# Reading an Antibody Interface: Swaps Against UPF0102 Protein NITMOv2_3562

The target was the UPF0102 protein NITMOv2_3562 from Nitrospirota, and the binder was an antibody Fv, a heavy-chain variable domain paired with a light-chain one. Every structure and every gain, loss or tie described here was computed, not measured.

Target sequence: MSGEPTTDDPRHLFGRTSEAQAEQFLRSKGYRILERNLRTRLGELDLVAQDGNVLVFVEVKARASDAFGGALSAVDRRKRAKLVKLASQYLAQRHLTDRACRFDVVLVQGRSSGSVQVEHLQSAFDAGDGERP

Starting design: VH: DVQLQESGPSLVKPSQTLSLTCSVTGDLYLDFVWSWIRKFPGNRLEYMGYVDNDDETYYNPSLKSRISITRDTSKNQYYLDLNSVTTEDTATYYCANNQMDYWGQGTLVTVSA VL: DIVLTQSPATLSVTPGNSVSLSCRASQSVGGFFHWYQQKSHESPRLLIKAGTIRNSGIPSRFSGSGSGTDFTLSINSVETEDFGMYFCQQDGGKNTTFGGGTKLEIK

In silico complex, binder last:
Amino acid sequence: MSGEPTTDDPRHLFGRTSEAQAEQFLRSKGYRILERNLRTRLGELDLVAQDGNVLVFVEVKARASDAFGGALSAVDRRKRAKLVKLASQYLAQRHLTDRACRFDVVLVQGRSSGSVQVEHLQSAFDAGDGERP
Amino acid sequence: DVQLQESGPSLVKPSQTLSLTCSVTGDLYLDFVWSWIRKFPGNRLEYMGYVDNDDETYYNPSLKSRISITRDTSKNQYYLDLNSVTTEDTATYYCANNQMDYWGQGTLVTVSA
Amino acid sequence: DIVLTQSPATLSVTPGNSVSLSCRASQSVGGFFHWYQQKSHESPRLLIKAGTIRNSGIPSRFSGSGSGTDFTLSINSVETEDFGMYFCQQDGGKNTTFGGGTKLEIK
């Protein structure tokens, strides 16, 4: 049926979770995936990736239908602030505070046909133009 | 589930062109950025270059006048051509994905008169 | 090009002991620095990415540390399966480069 796996073969995991689908998409664009589902006291980072010499923090959003909204461009201010705090902690813990970084959003959307559509919003938000003193 | 396999001649004469093929099967072919790396007899690794999904290439400057990396997406094959070889080009040649967490088994190419 | 200098060239160790392998970059690589293992007759295997992150399936006895220009791969309690070549690699600059390798051998 609609591309959903019918077996327990782990090699079919790309079609099962939005994070796995986003990872496959980013790898196909040449990104190196550094972290998956990194949990910290402050919250979770969905994916951390390397795009050339830029460290990319990726938020994965999933929808089950073809319905579109502008929600990606309107990721709420609290979530953005939280992601910036998580990224800062990550950079400090790995001694990467002088590395250029970027925040991306990957939308994974199920189609009525059963296929999956992936949309990638590079630099979907900055660390906050008004958040720097 | 994912395999990379290098193929081509194991012996090439000096001044000729070394031509290798990387064949990709399984799910890994969705990674559209493929690299060539070689290991010399002294265990030194050299990154040679890549081709991406827009047919844009990067070549190691030490090779740029002699190297060509191309692809045939209909066959999931990626090609290395290295012109005007010398005995210094004797090495084991690998293809790998861009992240280099998947590698072919490698193929030894000897350049000898 | 960013030159990566690995030291020592050869490291002899008795299994069970711990070792550290060094890689120094001629310029800062910003943490985009990776470690590979290659055993005889095998393809290279990615061990550590971005200086400190173990690749999937890599035993916890392997760890990476360092930043800027100085990076270290540590192997706690070396096992017999760990002998072979170890390479560092950077891809934070314009050109990807590898270090010259450290051979880890049984003492």

Residues are numbered sequentially along each chain, so the numbers do not follow an antibody scheme.

The modelled site ran from a target helix end (Q24, R27, S28, K29) through a loop (G30, Y31) into a strand (R32 to R36), with Q50 to L55 and R99 alongside. It was rich in positive charge. In the starting design, heavy-chain CDR-H1 lay over the helix end: L30 against Q24, D31 paired with R27, F32 against S28 and V33 against G30. In CDR-H3, the N98 side chain hydrogen-bonded to the backbone of G30, Q99 followed the chain at Y31 and R32, and D101 formed a salt bridge with R27. The light chain covered the strand side. Its F32 filled a patch made by Q50, N53, V54, L55 and R99, its K49, A50 and I53 met L34, and its D91 paired with R32.

Each trial below altered the current lead, the best design up to that point.

## 1. Heavy-chain Y29I and N53S

This trial made two heavy-chain swaps, Y29I in CDR-H1 and N53S in CDR-H2. The double variant's affinity for the target was estimated to be higher than that of the starting design, a clear gain, so it became the current lead. The contacts did not explain why. Neither Y29 nor I29 held a steady contact with the target, and residue 53 only grazed the target's S28 before and after. The trial also could not say which swap mattered.

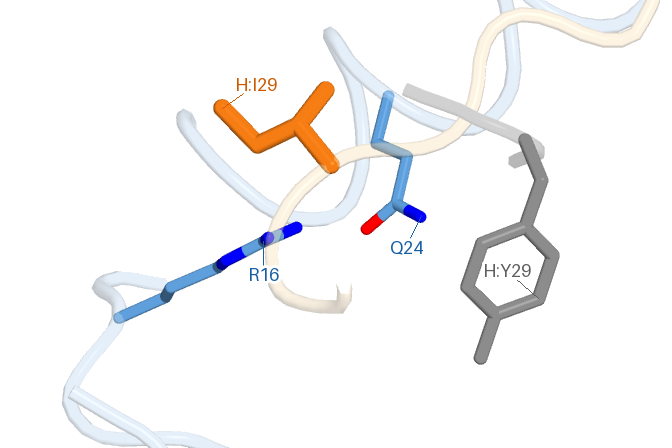
Heavy-chain Y29I near target residues R16 and Q24, with the old side chain in gray, the new one in orange and the target in blue. Only one of the repeated predictions is pictured each time, with dashes for its possible hydrogen bonds; the text goes by what most predictions agree on, which may be fewer bonds.

## 2. Heavy-chain D31N, F32E and V33A

Three neighbouring CDR-H1 residues changed together: D31N, F32E and V33A. Checked in silico, the triple swap looked like a large binder upgrade, and it became the current lead. N31 now rested on the target's Q24, where D31 had only brushed R27. E32 formed a salt bridge with R27, where F32 had lain against S28. A33 gave up V33's contacts with K29 and G30, but its backbone hydrogen-bonded to the backbone of R27. Nearby, heavy-chain S53 gained hydrogen bonds to S28, while light-chain D91 lost its salt bridge with R32. Placing a negative charge beside R27 may have helped, though the three swaps were not separated.

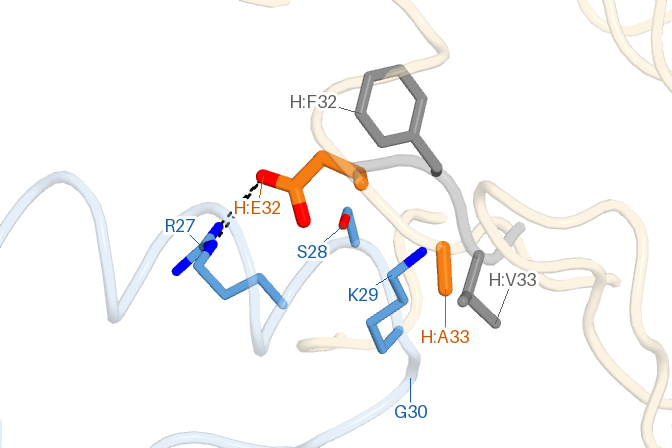
Heavy-chain F32E and V33A beside target residues R27, S28, K29 and G30.

## 3. Light-chain G92Y

One light-chain swap was made in CDR-L3, G92Y. This variant was predicted to bind the target more loosely, and the current lead stood. G92 had come close to the target's N53 and R99 without much contact, and Y92 did settle against N53. Elsewhere, however, the backbone hydrogen bond from light-chain V29 to R99 disappeared, as did F32's contact with L55 and I53's with L34. The bulky tyrosine probably disturbed its neighbours more than its own new contact repaid.

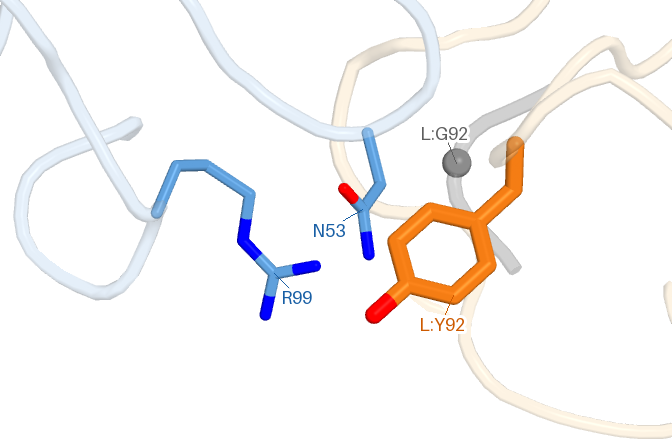
Light-chain G92Y near target residues N53 and R99.

## 4. Light-chain F32S and H34E

Two CDR-L1 residues changed, F32S and H34E. With the current lead as the baseline, the pair was predicted to lower affinity for the target, so the lead was kept. F32 had covered the target's Q50, N53, V54, L55 and R99, whereas S32 only skimmed three of them. H34 had hydrogen-bonded to R32 and lain against it, and E34 kept only a light touch there. Serine is probably too small to replace the broad aromatic face of phenylalanine, although H34E may have shared in the loss.

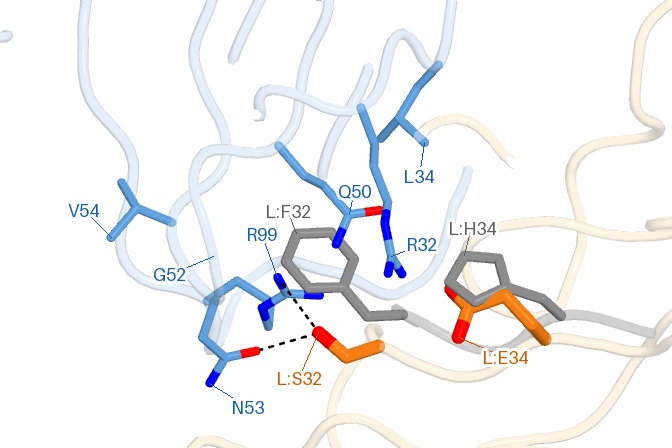
Light-chain F32S and H34E near target residues R32, L34, Q50, G52, N53, V54 and R99.

## 5. Heavy-chain D54N and D101E, light-chain D91L

This trial changed three acidic residues: heavy-chain D54N in CDR-H2, heavy-chain D101E in CDR-H3 and light-chain D91L in CDR-L3. The variant's affinity was estimated to be far lower than that of the current lead, which stayed in place. In the lead, D54 paired with the target's K29, D101 paired with R27, and D91 hydrogen-bonded to Q50. The model gave no dependable placement for the variant, so its new contacts could not be read. Two of the swaps removed a negative charge from a positively charged site, a plausible cost, but D101E kept its charge and the three were never separated.

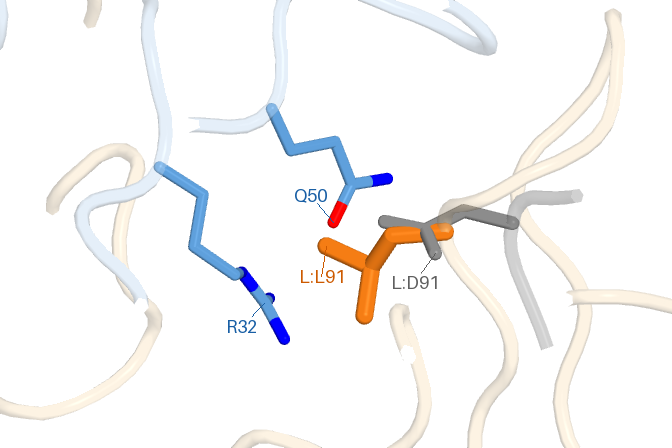
Light-chain D91L near target residues R32 and Q50, with the variant laid onto the earlier design's pose.

## 6. Heavy-chain Q99V and Y102Q, light-chain K49W

The swaps were Q99V and Y102Q in heavy-chain CDR-H3, with K49W in the light-chain framework. Checked in silico, the combination looked like a severe downgrade, and the lead did not change. The Q99 side chain had hydrogen-bonded to the target's backbone at Y31 and I33, and K49 had done the same at I33 while resting on L34. Y102 had made only slight contact with R27. Valine's side chain cannot form hydrogen bonds, which may be part of the loss. With no reliable pose for the variant, the blame could not be divided.

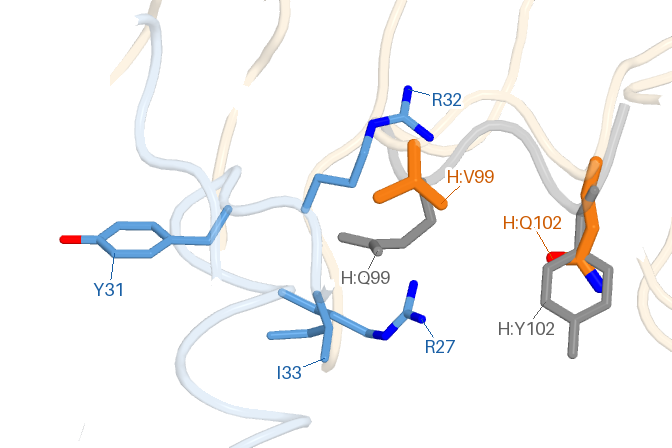
Heavy-chain Q99V and Y102Q near target residues R27, Y31, R32 and I33.

## 7. Heavy-chain S53T

A single swap was made in CDR-H2, S53T on the heavy chain. It was predicted to bind the target much more loosely, so S53 remained in the lead. Most contacts survived. T53 kept its hydrogen bonds to the backbone of the target's S28 and to K29, but the one to the S28 side chain was gone, and heavy-chain N31 no longer rested on Q24. Threonine's extra methyl group may have been too much for a tight spot, though the listed changes look small beside so large a drop.

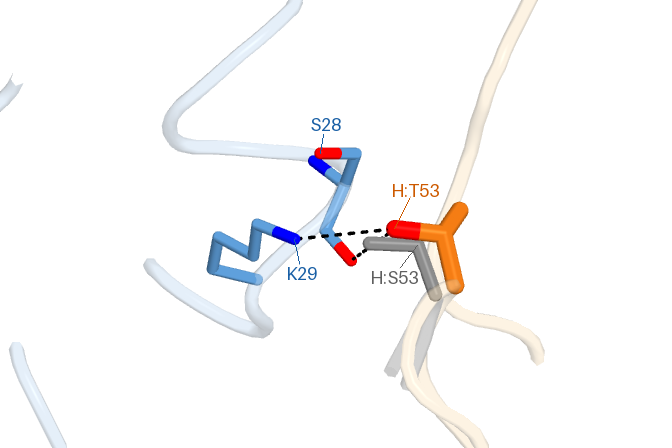
Heavy-chain S53T beside target residues S28 and K29.

## 8. Heavy-chain D101N, light-chain K49R and G92R

This trial combined heavy-chain D101N with two light-chain swaps, K49R and G92R. With the current lead as the baseline, the set was predicted to lower affinity greatly, and nothing was carried forward. D101 had formed a salt bridge with the target's R27, K49 had held the backbone of I33, and G92 had sat close to N53 and R99. The variant had no trustworthy pose. Asparagine carries no charge to pair with R27, one likely cost among three untested separately.

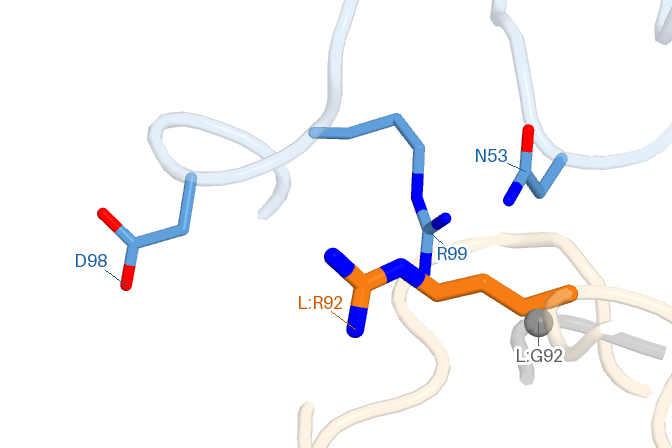
Light-chain G92R near target residues N53, D98 and R99, with the variant laid onto the earlier design's pose.

## 9. Heavy-chain E32A and Y50V

Two heavy-chain residues changed, E32A in CDR-H1 and Y50V in CDR-H2. The variant's affinity was estimated to be lower than that of the current lead, so both original residues stayed. E32 had paired with the target's R27, and A32 merely grazed R27 and S28. Y50 had rested on G30, and V50 found no steady partner. Light-chain D91 regained its salt bridge with R32, evidently without making up the difference. Losing the charge opposite R27 is a reasonable suspect, but Y50V may have contributed.

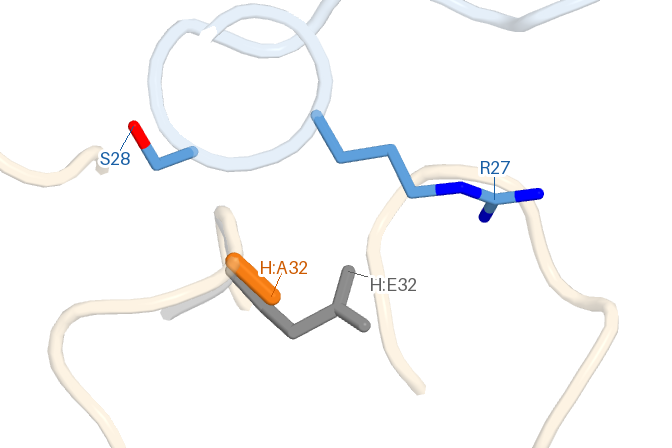
Heavy-chain E32A near target residues R27 and S28.

## 10. Heavy-chain Q99Y and D101Y

Two CDR-H3 residues on the heavy chain became tyrosine, Q99Y and D101Y. Checked in silico, the pair looked like a major downgrade, and the lead held. Q99 had hydrogen-bonded to the target's backbone at Y31 and I33, and D101 had paired with R27. No dependable pose emerged for the variant. Two bulky, uncharged rings probably could not stand in for a compact amide and an acid, but the trial did not show which swap did more harm.

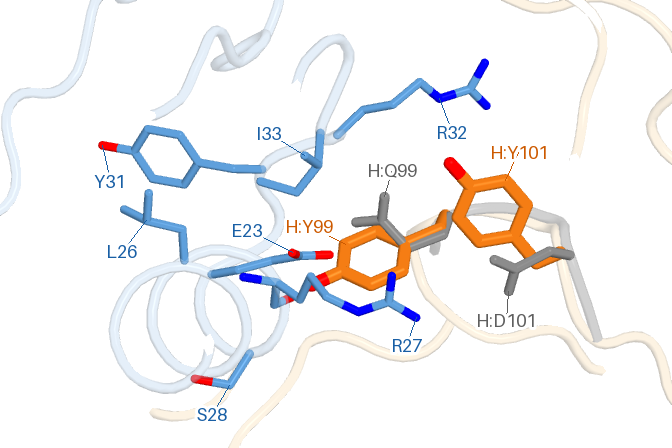
Heavy-chain Q99Y and D101Y near target residues E23, L26, R27, S28, Y31, R32 and I33, with the variant laid onto the earlier design's pose.

## 11. Heavy-chain N98F

One CDR-H3 residue changed, N98F on the heavy chain. The variant was predicted to bind the target more tightly, a clear gain, and it became the current lead. N98 had offered one side-chain hydrogen bond to the backbone of the target's G30. F98 gave that up and spread across G30, Y31 and R32. Light-chain D91 also regained its salt bridge with R32, while light-chain I53 moved from L34 to R94. The larger aromatic surface probably outweighed the lost hydrogen bond.

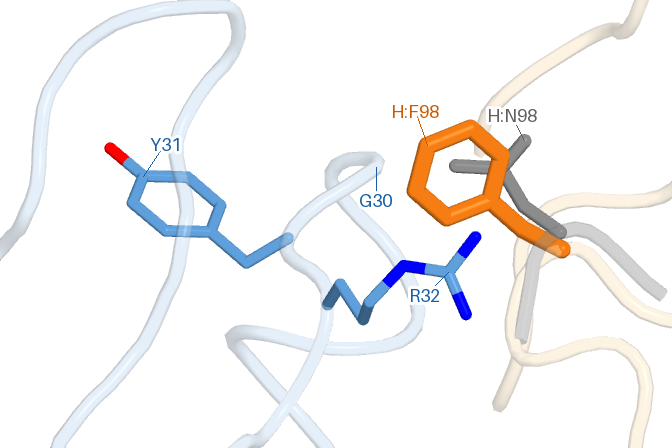
Heavy-chain N98F against target residues G30, Y31 and R32.

## 12. Heavy-chain D52T

This trial made one CDR-H2 swap, D52T on the heavy chain. With the current lead as the baseline, it was predicted to leave affinity about where it was, and the lead was unchanged. D52 had rested against the target's K29, and T52 did the same. The negative charge apparently added little here, perhaps because contact with K29 mattered more than charge.

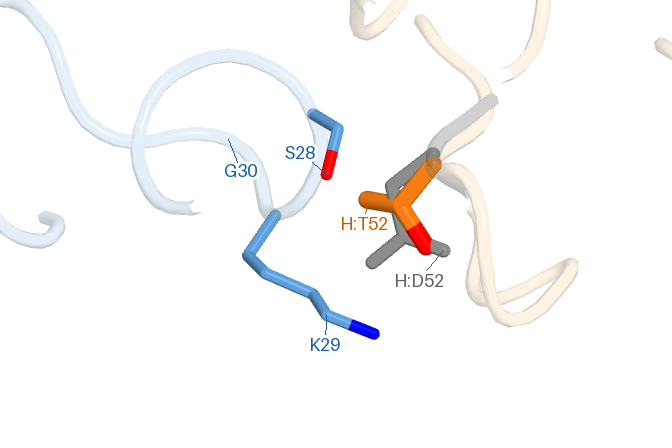
Heavy-chain D52T near target residues S28, K29 and G30.

## 13. Heavy-chain A33E

The swap was A33E, in heavy-chain CDR-H1. The variant's affinity was estimated to be far lower than that of the current lead, which kept A33. That alanine's backbone had hydrogen-bonded to the backbone of the target's R27, and the model could not place the variant reliably. An acid might seem welcome near R27, but glutamate is much larger than alanine and probably did not fit.

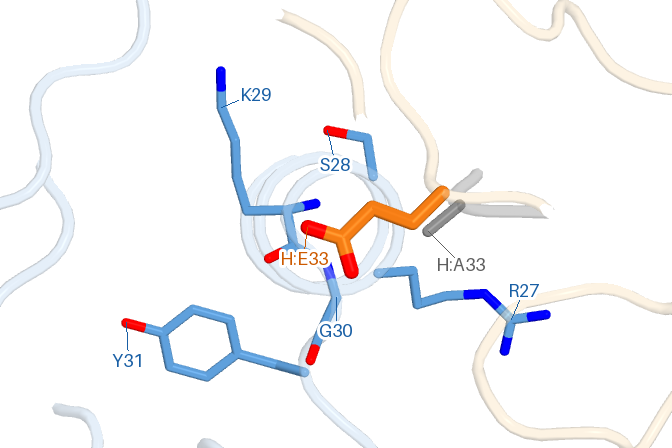
Heavy-chain A33E near target residues R27, S28, K29, G30 and Y31, with the variant laid onto the earlier design's pose.

## 14. Heavy-chain A33T

The same heavy-chain position received a smaller change, A33T. Checked in silico, it looked like a downgrade, though a milder one than A33E, and A33 stayed. T33 kept the backbone hydrogen bond to the target's R27, and its side chain added others to the backbone of R27, S28 and G30. The contacts alone would have suggested a gain, so they did not explain the result. A cost for the extra bulk is one possibility.

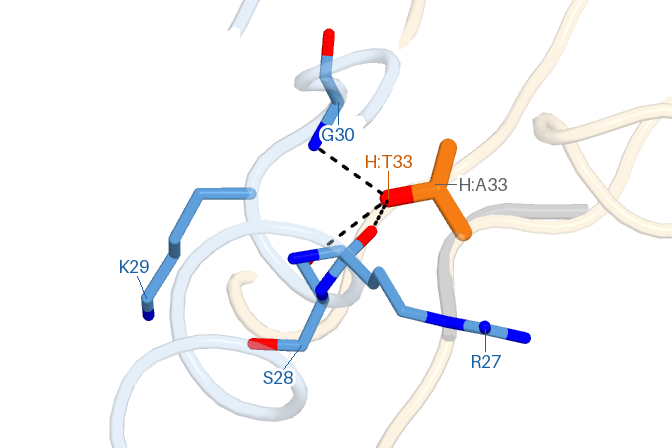
Heavy-chain A33T near target residues R27, S28, K29 and G30.

## 15. Light-chain S28N

One CDR-L1 residue changed, S28N on the light chain. The variant was predicted to bind the target about as well as the current lead, so the lead stood. Both S28 and N28 only skimmed the target's D98. Light-chain T52 lost a hydrogen bond to R94, with no visible penalty. Exchanging one small polar residue for another at the rim probably changed little.

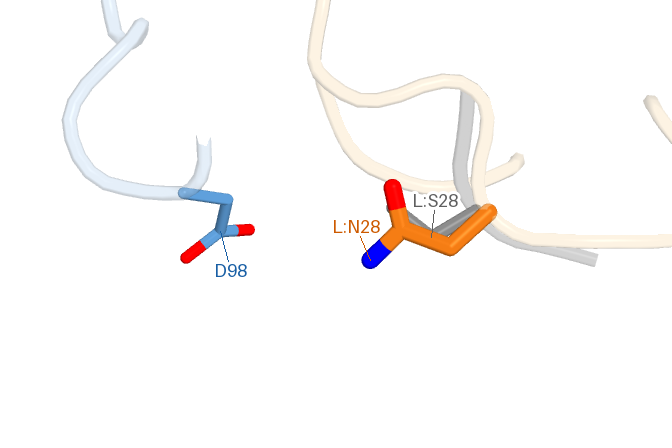
Light-chain S28N near target residue D98.

## 16. Heavy-chain S53D, light-chain G30L and F32G

The last trial combined heavy-chain S53D with light-chain G30L and F32G. With the current lead as the baseline, the set was predicted to lower affinity greatly, and none of it was kept. S53 had bonded to the target's S28 and K29, the backbone of light-chain G30 to R99, and light-chain F32 had covered the patch from Q50 to L55. The variant's pose was unreliable. Glycine has no side chain to fill F32's place, a likely loss, but the three swaps were not told apart.

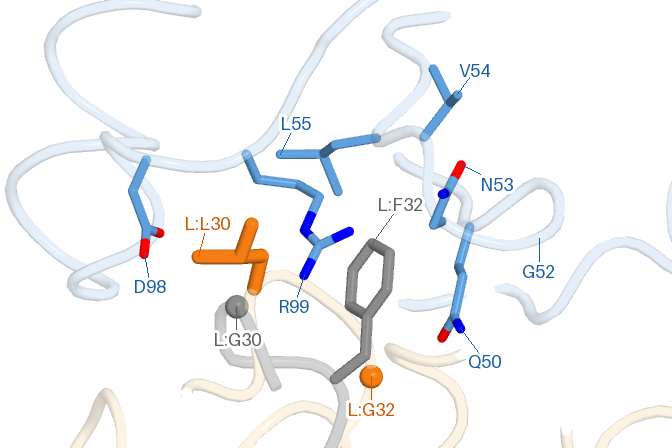
Light-chain G30L and F32G near target residues Q50, G52, N53, V54, L55, D98 and R99, with the variant laid onto the earlier design's pose.

## The final design

The best design overall was the one from trial 11. It carried six heavy-chain swaps, Y29I, D31N, F32E, V33A, N53S and N98F, on an unchanged light chain, and was predicted to bind far better than the start.

Final design: VH: DVQLQESGPSLVKPSQTLSLTCSVTGDLILNEAWSWIRKFPGNRLEYMGYVDSDDETYYNPSLKSRISITRDTSKNQYYLDLNSVTTEDTATYYCANFQMDYWGQGTLVTVSA VL: DIVLTQSPATLSVTPGNSVSLSCRASQSVGGFFHWYQQKSHESPRLLIKAGTIRNSGIPSRFSGSGSGTDFTLSINSVETEDFGMYFCQQDGGKNTTFGGGTKLEIK

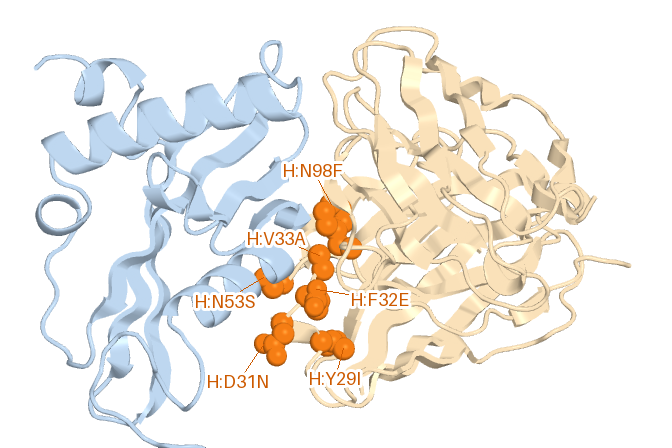
The whole final complex, target in pale blue and binder in pale orange, with the side chains that differ from the start as orange spheres.

## What this target wants from a binder

The predictions favored a heavy chain that answers the positive charge at the target's helix end. Acids suited this area: E32 and D101 facing R27, and D54 facing K29. Every trial that removed one of them did worse, but always alongside other swaps, and D101E fared badly too, so charge may not be the whole requirement. At position 52, threonine served about as well as aspartate.

Small residues were favored where the heavy chain ran close to the target. At position 33, alanine beat both threonine and glutamate in single swaps. At position 53, serine beat threonine in a single swap, and aspartate did poorly in a combination.

In CDR-H3, the clearest lesson was a broad aromatic at position 98, over G30, Y31 and R32. Q99 beside it looked worth keeping for its bonds to the target's backbone, since valine and tyrosine both came with heavy losses, though never alone.

On the light chain, the predictions favored F32 over the Q50 to L55 patch, K49 at I33 and L34, D91 near R32 and Q50, and a glycine at 92. Only the case against tyrosine at 92 came from a single swap. What to avoid, then, is bulk at the tight positions, the loss of acids facing R27 and K29, and a small residue in place of light-chain F32.